# Mutating a minibinder against a DNA 5'-3' helicase

The target was a DNA 5'-3' helicase from Gammaproteobacteria, possibly a single domain of it.

Target sequence: MAGNKPFNKQQAEPRERDPQVAGLKVPPHSIEAEQSVLGGLMLDNERWDDVAERVVADDFYTRPHRHIFTEMARLQESGSPIDLITLAESLERQGQLDSVGGFAYLAELSKNTPSAANISAYADIVRERAVVREMISVANEIAESRF

Starting binder sequence: SEEEEEEEKKEEVKEAAQIMKEVIAKLQKIYEEAKEEGKDEETIKKYKEQIDKAKKVLGVILKIIKNPKLLKRFRGSAERILAVMKLILKALDQ

Computed backbone of the complex, before any changes:
Amino acid sequence: MAGNKPFNKQQAEPRERDPQVAGLKVPPHSIEAEQSVLGGLMLDNERWDDVAERVVADDFYTRPHRHIFTEMARLQESGSPIDLITLAESLERQGQLDSVGGFAYLAELSKNTPSAANISAYADIVRERAVVREMISVANEIAESRF
Amino acid sequence: SEEEEEEEKKEEVKEAAQIMKEVIAKLQKIYEEAKEEGKDEETIKKYKEQIDKAKKVLGVILKIIKNPKLLKRFRGSAERILAVMKLILKALDQ
């Protein structure tokens, strides 16, 4: 395989050879906004309604964050407080604590979130990114189904 | 200026809406041709579902255009939204 063939740039990684397509390769997301929402809820459970009216678990980009938010919702529904201990115990009962990064990651979320004051703005970012991801998903389905 | 940037992003979202209307029209033509050719029901249902999903996407884009708070929220994604709509149209023009 000669590296100077035009074939190389079209067949190996077609999306990375088109600069405009390369910019669309990574689904839009904001890890910082997601972490701020989850950490904010651990700081102030009373902000639950503000967050829940804006996002659902599937709006989170990473699987760990989807699992964490799902367990927060479960705790809230049961009337249990959401904090580092209760969340870790709930995730452990579901067999998911290690998969979300363990107790250490939950502690990092809590520690690295200074305040829940802007939690609604971060939830709006999480939701906005999820909406754009869905648009991209629909586009890919249509494009892939063409003959 | 902020006003000029917001107007530019609004125009990008408006262009995305126009492209998506054209995409829907092309999908509707494909769907009608599949029915005339006697393609199986599963294939026809698949095209109908694509049209329905495309219409939902258009509805979201139109809501963003009409609501200044939504437009401000999505302005950072306006260029990406437009680029995605252009890729769909290009795929349908083959």

All structures and mutational effects described here were predicted computationally rather than measured.

## Step 1: Q50L and F74S

The affinity of the Q50L/F74S variant was estimated to be lower than that of the starting design, which remained the reference. In binder helix 2, Gln50 had rested against target Ile142 and hydrogen-bonded to Ser145; leucine met target Glu141 instead. In helix 3, Phe74 had covered target Glu128, Val131 and Val132, but serine reached only Glu128, and the binder shifted. Uncovering the valines was a plausible cost, although neither mutation was tested alone.

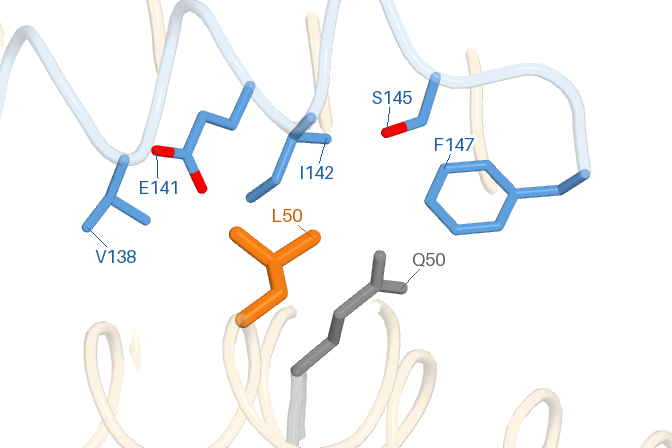
Q50L, with the old side chain gray and the new one orange, near target Glu141, Ile142 and Ser145 in blue. The close-ups each come from a single predicted structure, whose polar contacts are dashed; only those that persist from model to model count as bonds in the text.

## Step 2: Y47I and R80K

The Y47I/R80K change was predicted to hurt binding severely. Binder Tyr47, in helix 2, had no consistent target contact, whereas Arg80, in helix 3, lay against target Leu24, Pro28 and Val132. Lysine keeps the charge but lacks arginine's reach and flat guanidinium group, which may have mattered. The variant could not be placed reliably on the target, so its contacts were unknown.

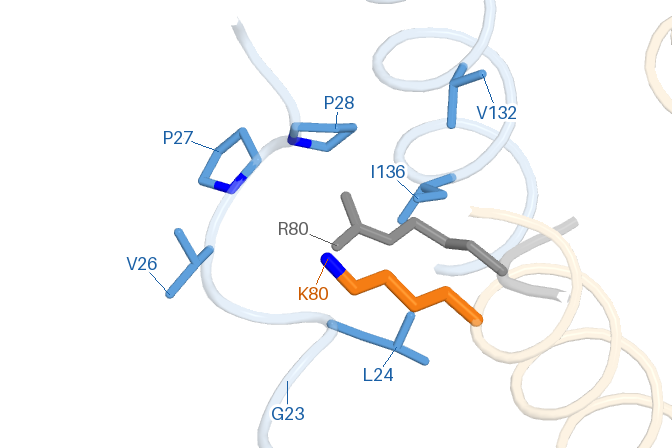
R80K beside target Leu24, Pro28 and Val132.

## Step 3: Q50Y

Next to the reference, the Q50Y variant was expected to bind far worse. No dependable complex emerged. The rigid aromatic ring may have been too bulky for the space where glutamine had touched target Ile142 and hydrogen-bonded to Ser145.

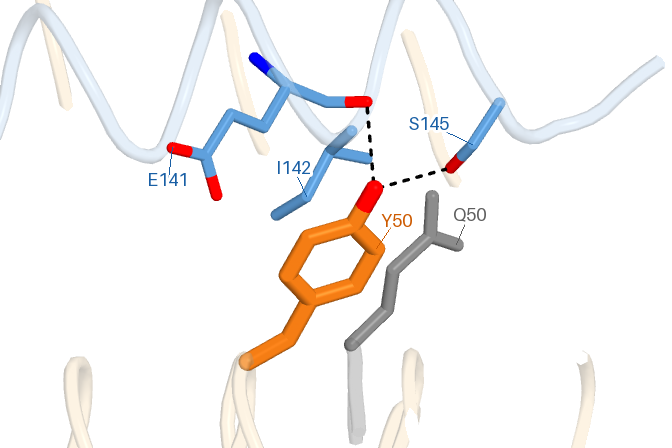
Q50Y with target Glu141, Ile142 and Ser145.

## Step 4: Y47W, V60T and R80Q

Against the reference, Y47W, V60T and R80Q were predicted to leave a much poorer binder. Threonine put a hydroxyl where Val60, in binder helix 2, had met the nonpolar target Met135. Glutamine shortened and neutralized the side chain facing target Leu24, Pro28 and Val132, while tryptophan enlarged binder position 47. With the binding orientation uncertain, any of these could have been responsible.

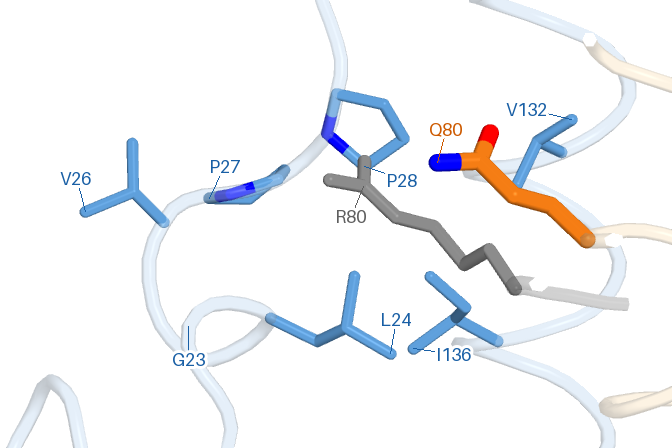
R80Q near target Leu24, Pro28 and Val132.

## Step 5: L27F, V57A and L92M

For the binder carrying L27F, V57A and L92M, modelled association was strongly disfavored relative to the reference. Binder Leu27 (helix 1) and Leu92 (helix 3) had converged on target Ile142, and Val57 (helix 2) had spanned target Met135 and Val138. Alanine may have left a hollow, or phenylalanine crowded its neighbors, but there was no trustworthy arrangement to inspect.

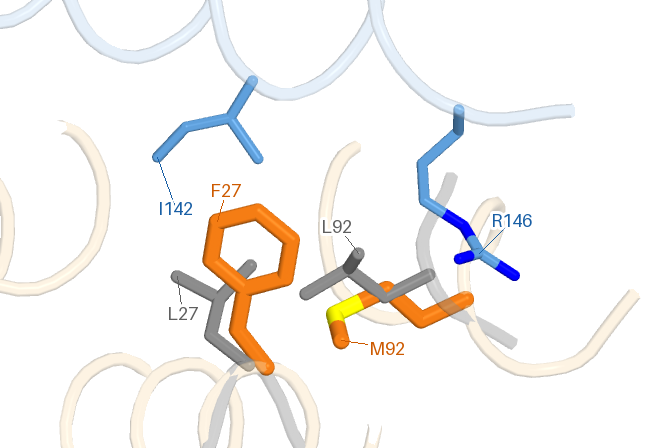
L27F and L92M overlaid on the reference pose, with target Ile142 and Arg146.

## Step 6: F74R

F74R was computed to be highly unfavorable for binding. It replaced the ring lying over target Glu128, Val131 and Val132 with a flexible cation, and the binder no longer had a well-defined position. Arginine can pair with glutamate, but the result suggested that nonpolar cover for the valines mattered more here.

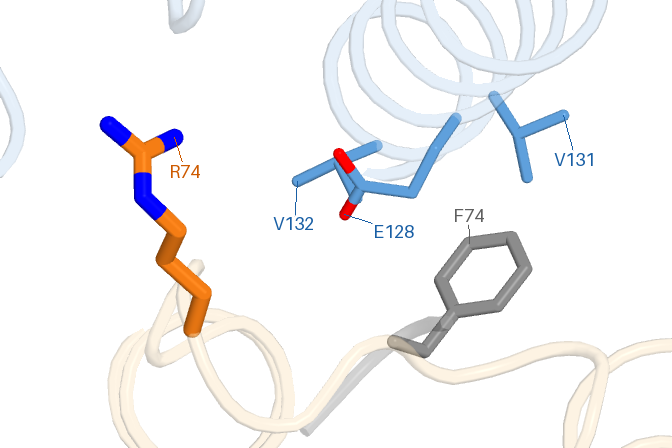
F74R overlaid on the reference pose, with target Glu128, Val131 and Val132.

## Step 7: K53L and L92R

The affinity of the K53L/L92R variant was estimated to be far below that of the reference. Lys53, in binder helix 2, had leaned on target Val138 and formed a salt bridge with Glu141, which leucine cannot do. L92R put a charge where leucine had touched target Ile142 and Arg146, inviting repulsion from the latter. Both explanations remained tentative without a reliable complex.

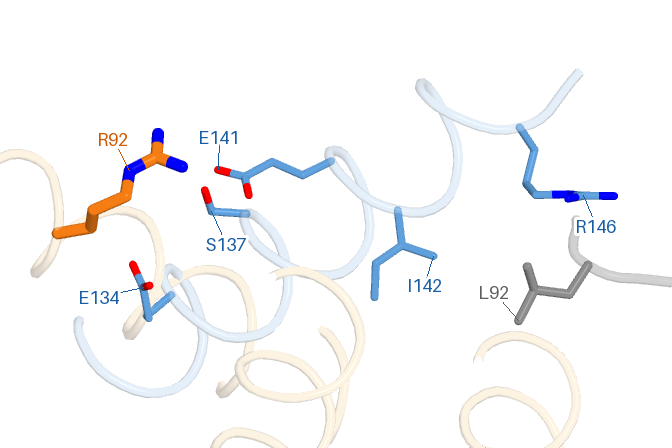
L92R overlaid on the reference pose, with target Glu141, Ile142 and Arg146.

## Step 8: Q50E, R73G and F74V

The combined Q50E, R73G and F74V change was predicted to hurt binding greatly. Glycine removed the side chain that formed a salt bridge with target Asp124 and may have loosened binder helix 3. Valine offered the target's valines less surface than phenylalanine, and glutamate brought a like charge near target Glu141. The variant's placement was unresolved, and these effects could not be separated.

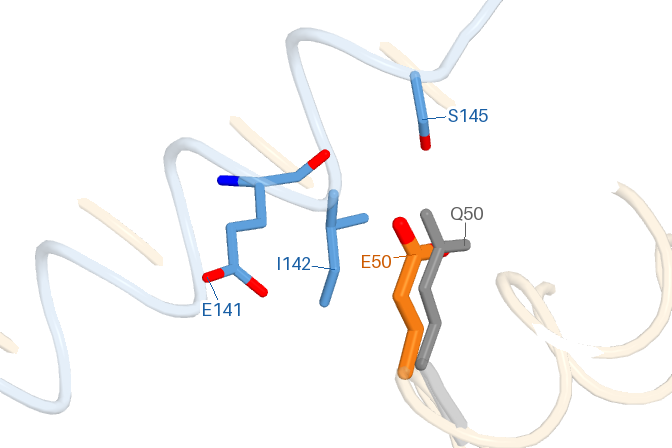
Q50E overlaid on the reference pose, with target Glu141, Ile142 and Ser145.

## Step 9: L27M

Next to the reference, the L27M variant was expected to bind better, and it became the new reference. Methionine kept the contact with target Ile142 and also reached Phe147, in the target's terminal loop. Binder Ile30, Tyr47 and Gln50 joined it around that ring, while Gln50 lost target Ile142 and binder Leu92 lost target Arg146. A flexible, unbranched side chain probably helped form a pocket for the ring.

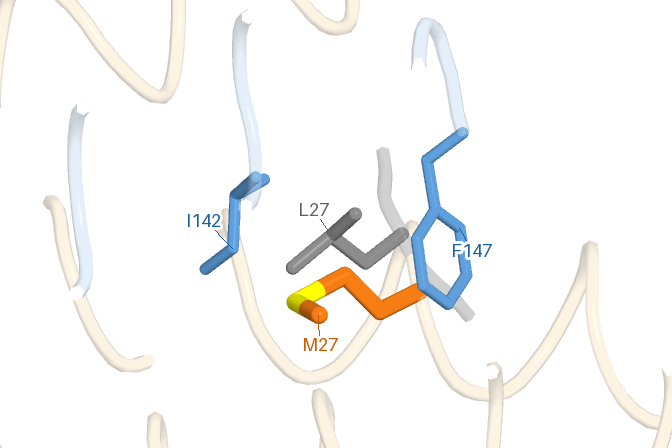
L27M beside target Ile142 and Phe147.

## Step 10: I30A and Y47F

Against the new reference, I30A and Y47F were predicted to leave a far poorer binder. Ile30, in binder helix 1, and Tyr47 had both bordered target Phe147. Alanine removed much of one nonpolar side chain, and phenylalanine removed the other's hydroxyl. Either loss might have disrupted the pocket, though the modelled complex was too uncertain to show this.

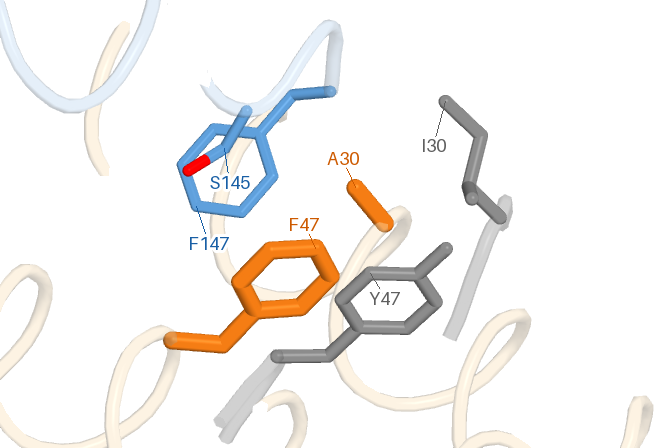
Y47F and I30A near target Ser145 and Phe147.

## Step 11: I30E

For the binder carrying I30E, computed association was heavily disfavored relative to the reference. No clear binding mode remained. A carboxylate is costly to bury against an aromatic ring such as target Phe147, so this single mutation suggested that binder position 30 needed a nonpolar side chain.

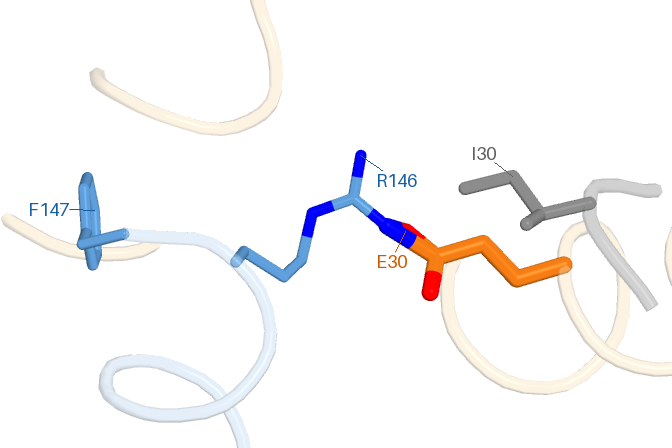
I30E with target Arg146 and Phe147.

## Step 12: A54V, I61V and V84K

Together, A54V, I61V and V84K were predicted to be very unfavorable for binding. In binder helix 2, Ala54 had only grazed target Val138 and Ile142, as Ile61 had target Met135. Val84, in helix 3, had sat against target Ile136. Burying lysine there was a likely penalty, but without a credible complex, harm from the other mutations could not be excluded.

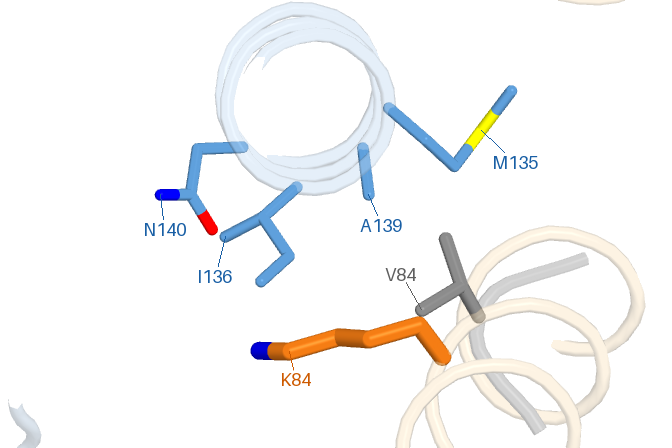
V84K among target Met135, Ile136, Ala139 and Asn140.

## Step 13: Q50L and L87H

The affinity of the Q50L/L87H variant was estimated to be higher than that of the reference, and both mutations were carried forward. Binder Leu50 gave up the hydrogen bond to target Ser145 but kept Phe147 and added Glu141 and Ile142. In helix 3, His87 brushed target Ala143, where the reference's leucine had no persistent contact.

Broader nonpolar packing may have outweighed the lost hydrogen bond, although the credit could not be divided. Q50L had also appeared in step 1, with F74S and without Met27, showing why a mutation should not be dismissed on one combination.

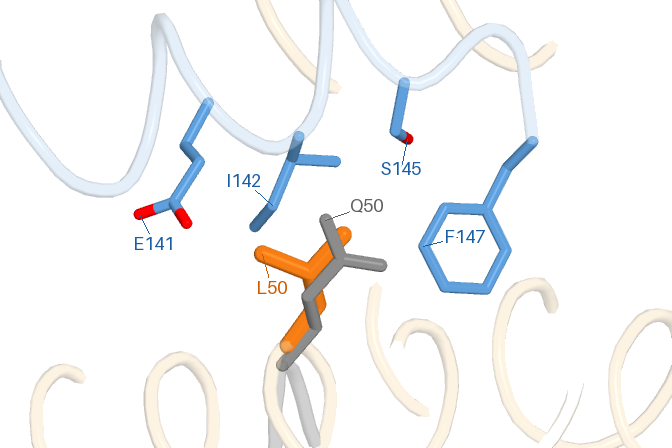
Q50L with target Glu141, Ile142, Ser145 and Phe147.

## Step 14: L50M, A54E and L92R

The L50M/A54E/L92R change was computed to hurt binding badly. Methionine reshaped the side chain facing target Glu141, Ile142 and Phe147. Glutamate put a charge beside target Val138 and Ile142, and arginine replaced a leucine that by now touched target Phe147. Charges in this nonpolar region were a reasonable suspect, but the binder's position was too doubtful to confirm it.

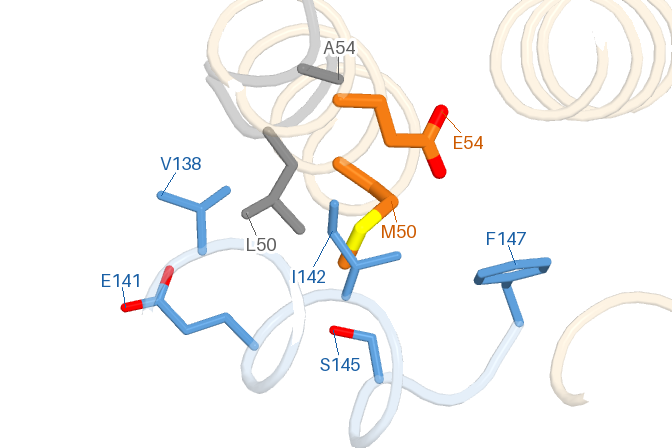
L50M and A54E near target Val138, Glu141, Ile142 and Phe147.

## Step 15: K45N, R73I and V84I

Next to the reference, the K45N/R73I/V84I variant was expected to bind better, and it took over as the reference. Binder Ile84 retained target Ile136 and extended to Met135. Binder Ile73 lost the salt bridge to target Asp124 but lay against both Asp124 and Glu128. Position 45, in helix 2, had no regular target contact before or after.

Elsewhere, binder Phe74 lost target Val132, and binder Lys69 approached the like-charged target Arg54. Added packing plausibly outweighed these costs, though no mutation was isolated.

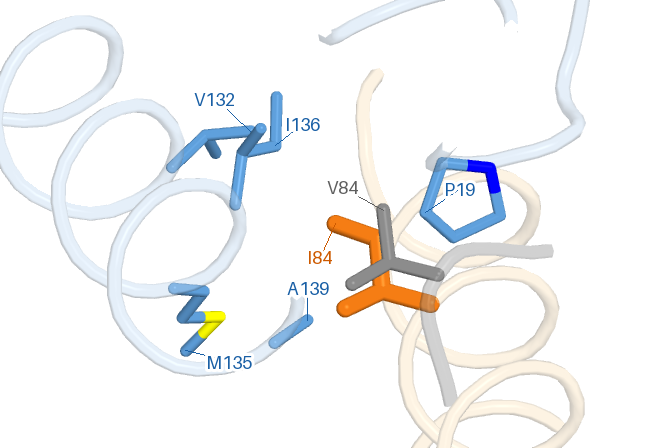
V84I beside target Met135, Ile136 and Ala139.

## Step 16: I81V

Against that reference, I81V was predicted to leave a poorer binder, and it was not kept. Valine, in helix 3, still touched target Met135, as isoleucine had, but binder Leu50 lost target Ile142. The smaller side chain may have altered how the helices were seated; the local contacts alone did not explain the result.

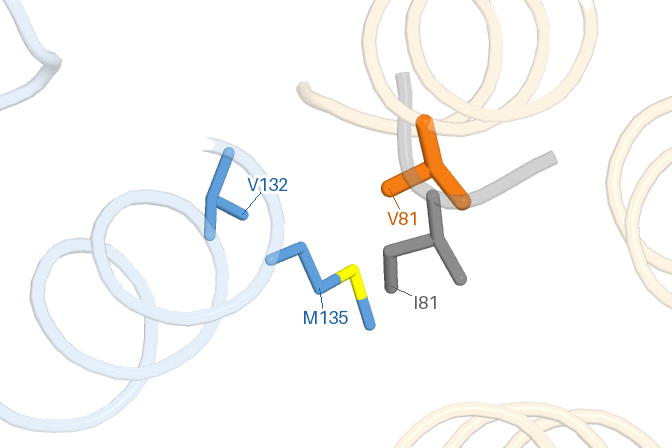
I81V with target Val132 and Met135.

## The final design and what the target favors

The best design came from step 15. It carried L27M, K45N, Q50L, R73I, V84I and L87H, had a confidently modelled interface, and was predicted to bind far better than the start.

Final sequence: SEEEEEEEKKEEVKEAAQIMKEVIAKMQKIYEEAKEEGKDEETINKYKELIDKAKKVLGVILKIIKNPKLLKIFRGSAERILAIMKHILKALDQ

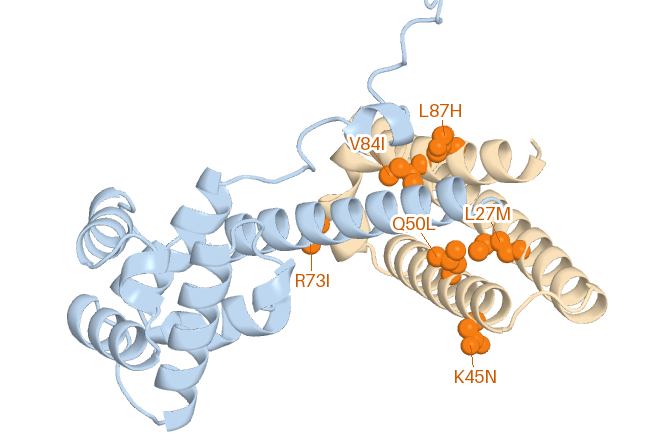
The final complex, with the target pale blue, the binder pale orange and the side chains that differ from the start as orange spheres.

The predictions favored a largely nonpolar binder face along the target helix from Val131 to Ala143. Binder Val57, Val60, Ile81 and Ile84 surrounded target Met135, with isoleucine preferred to valine at 81. Binder Phe74 covered target Val131, and the untested Ile88 and Ala91 met target Ala139, Ile142 and Ala143. They also favored enclosing target Phe147 with a flexible methionine at binder position 27, supported by Ile30, Tyr47, Leu50 and Leu92.

At the edges, the favored design kept binder Lys53 paired with target Glu141, Ser77 hydrogen-bonded to target Glu128 and Arg80 against target Val132, while His87 met target Gln20. The salt bridge from binder position 73 appeared dispensable when isoleucine took its place.

The clearest things to avoid, according to the predictions, were glutamate at binder position 30, tyrosine at 50 and arginine at 74. Combined mutations argued less directly against charges at 54, 84 and 92, smaller side chains at 30, 57 and 74, and replacing Lys53 or Arg80.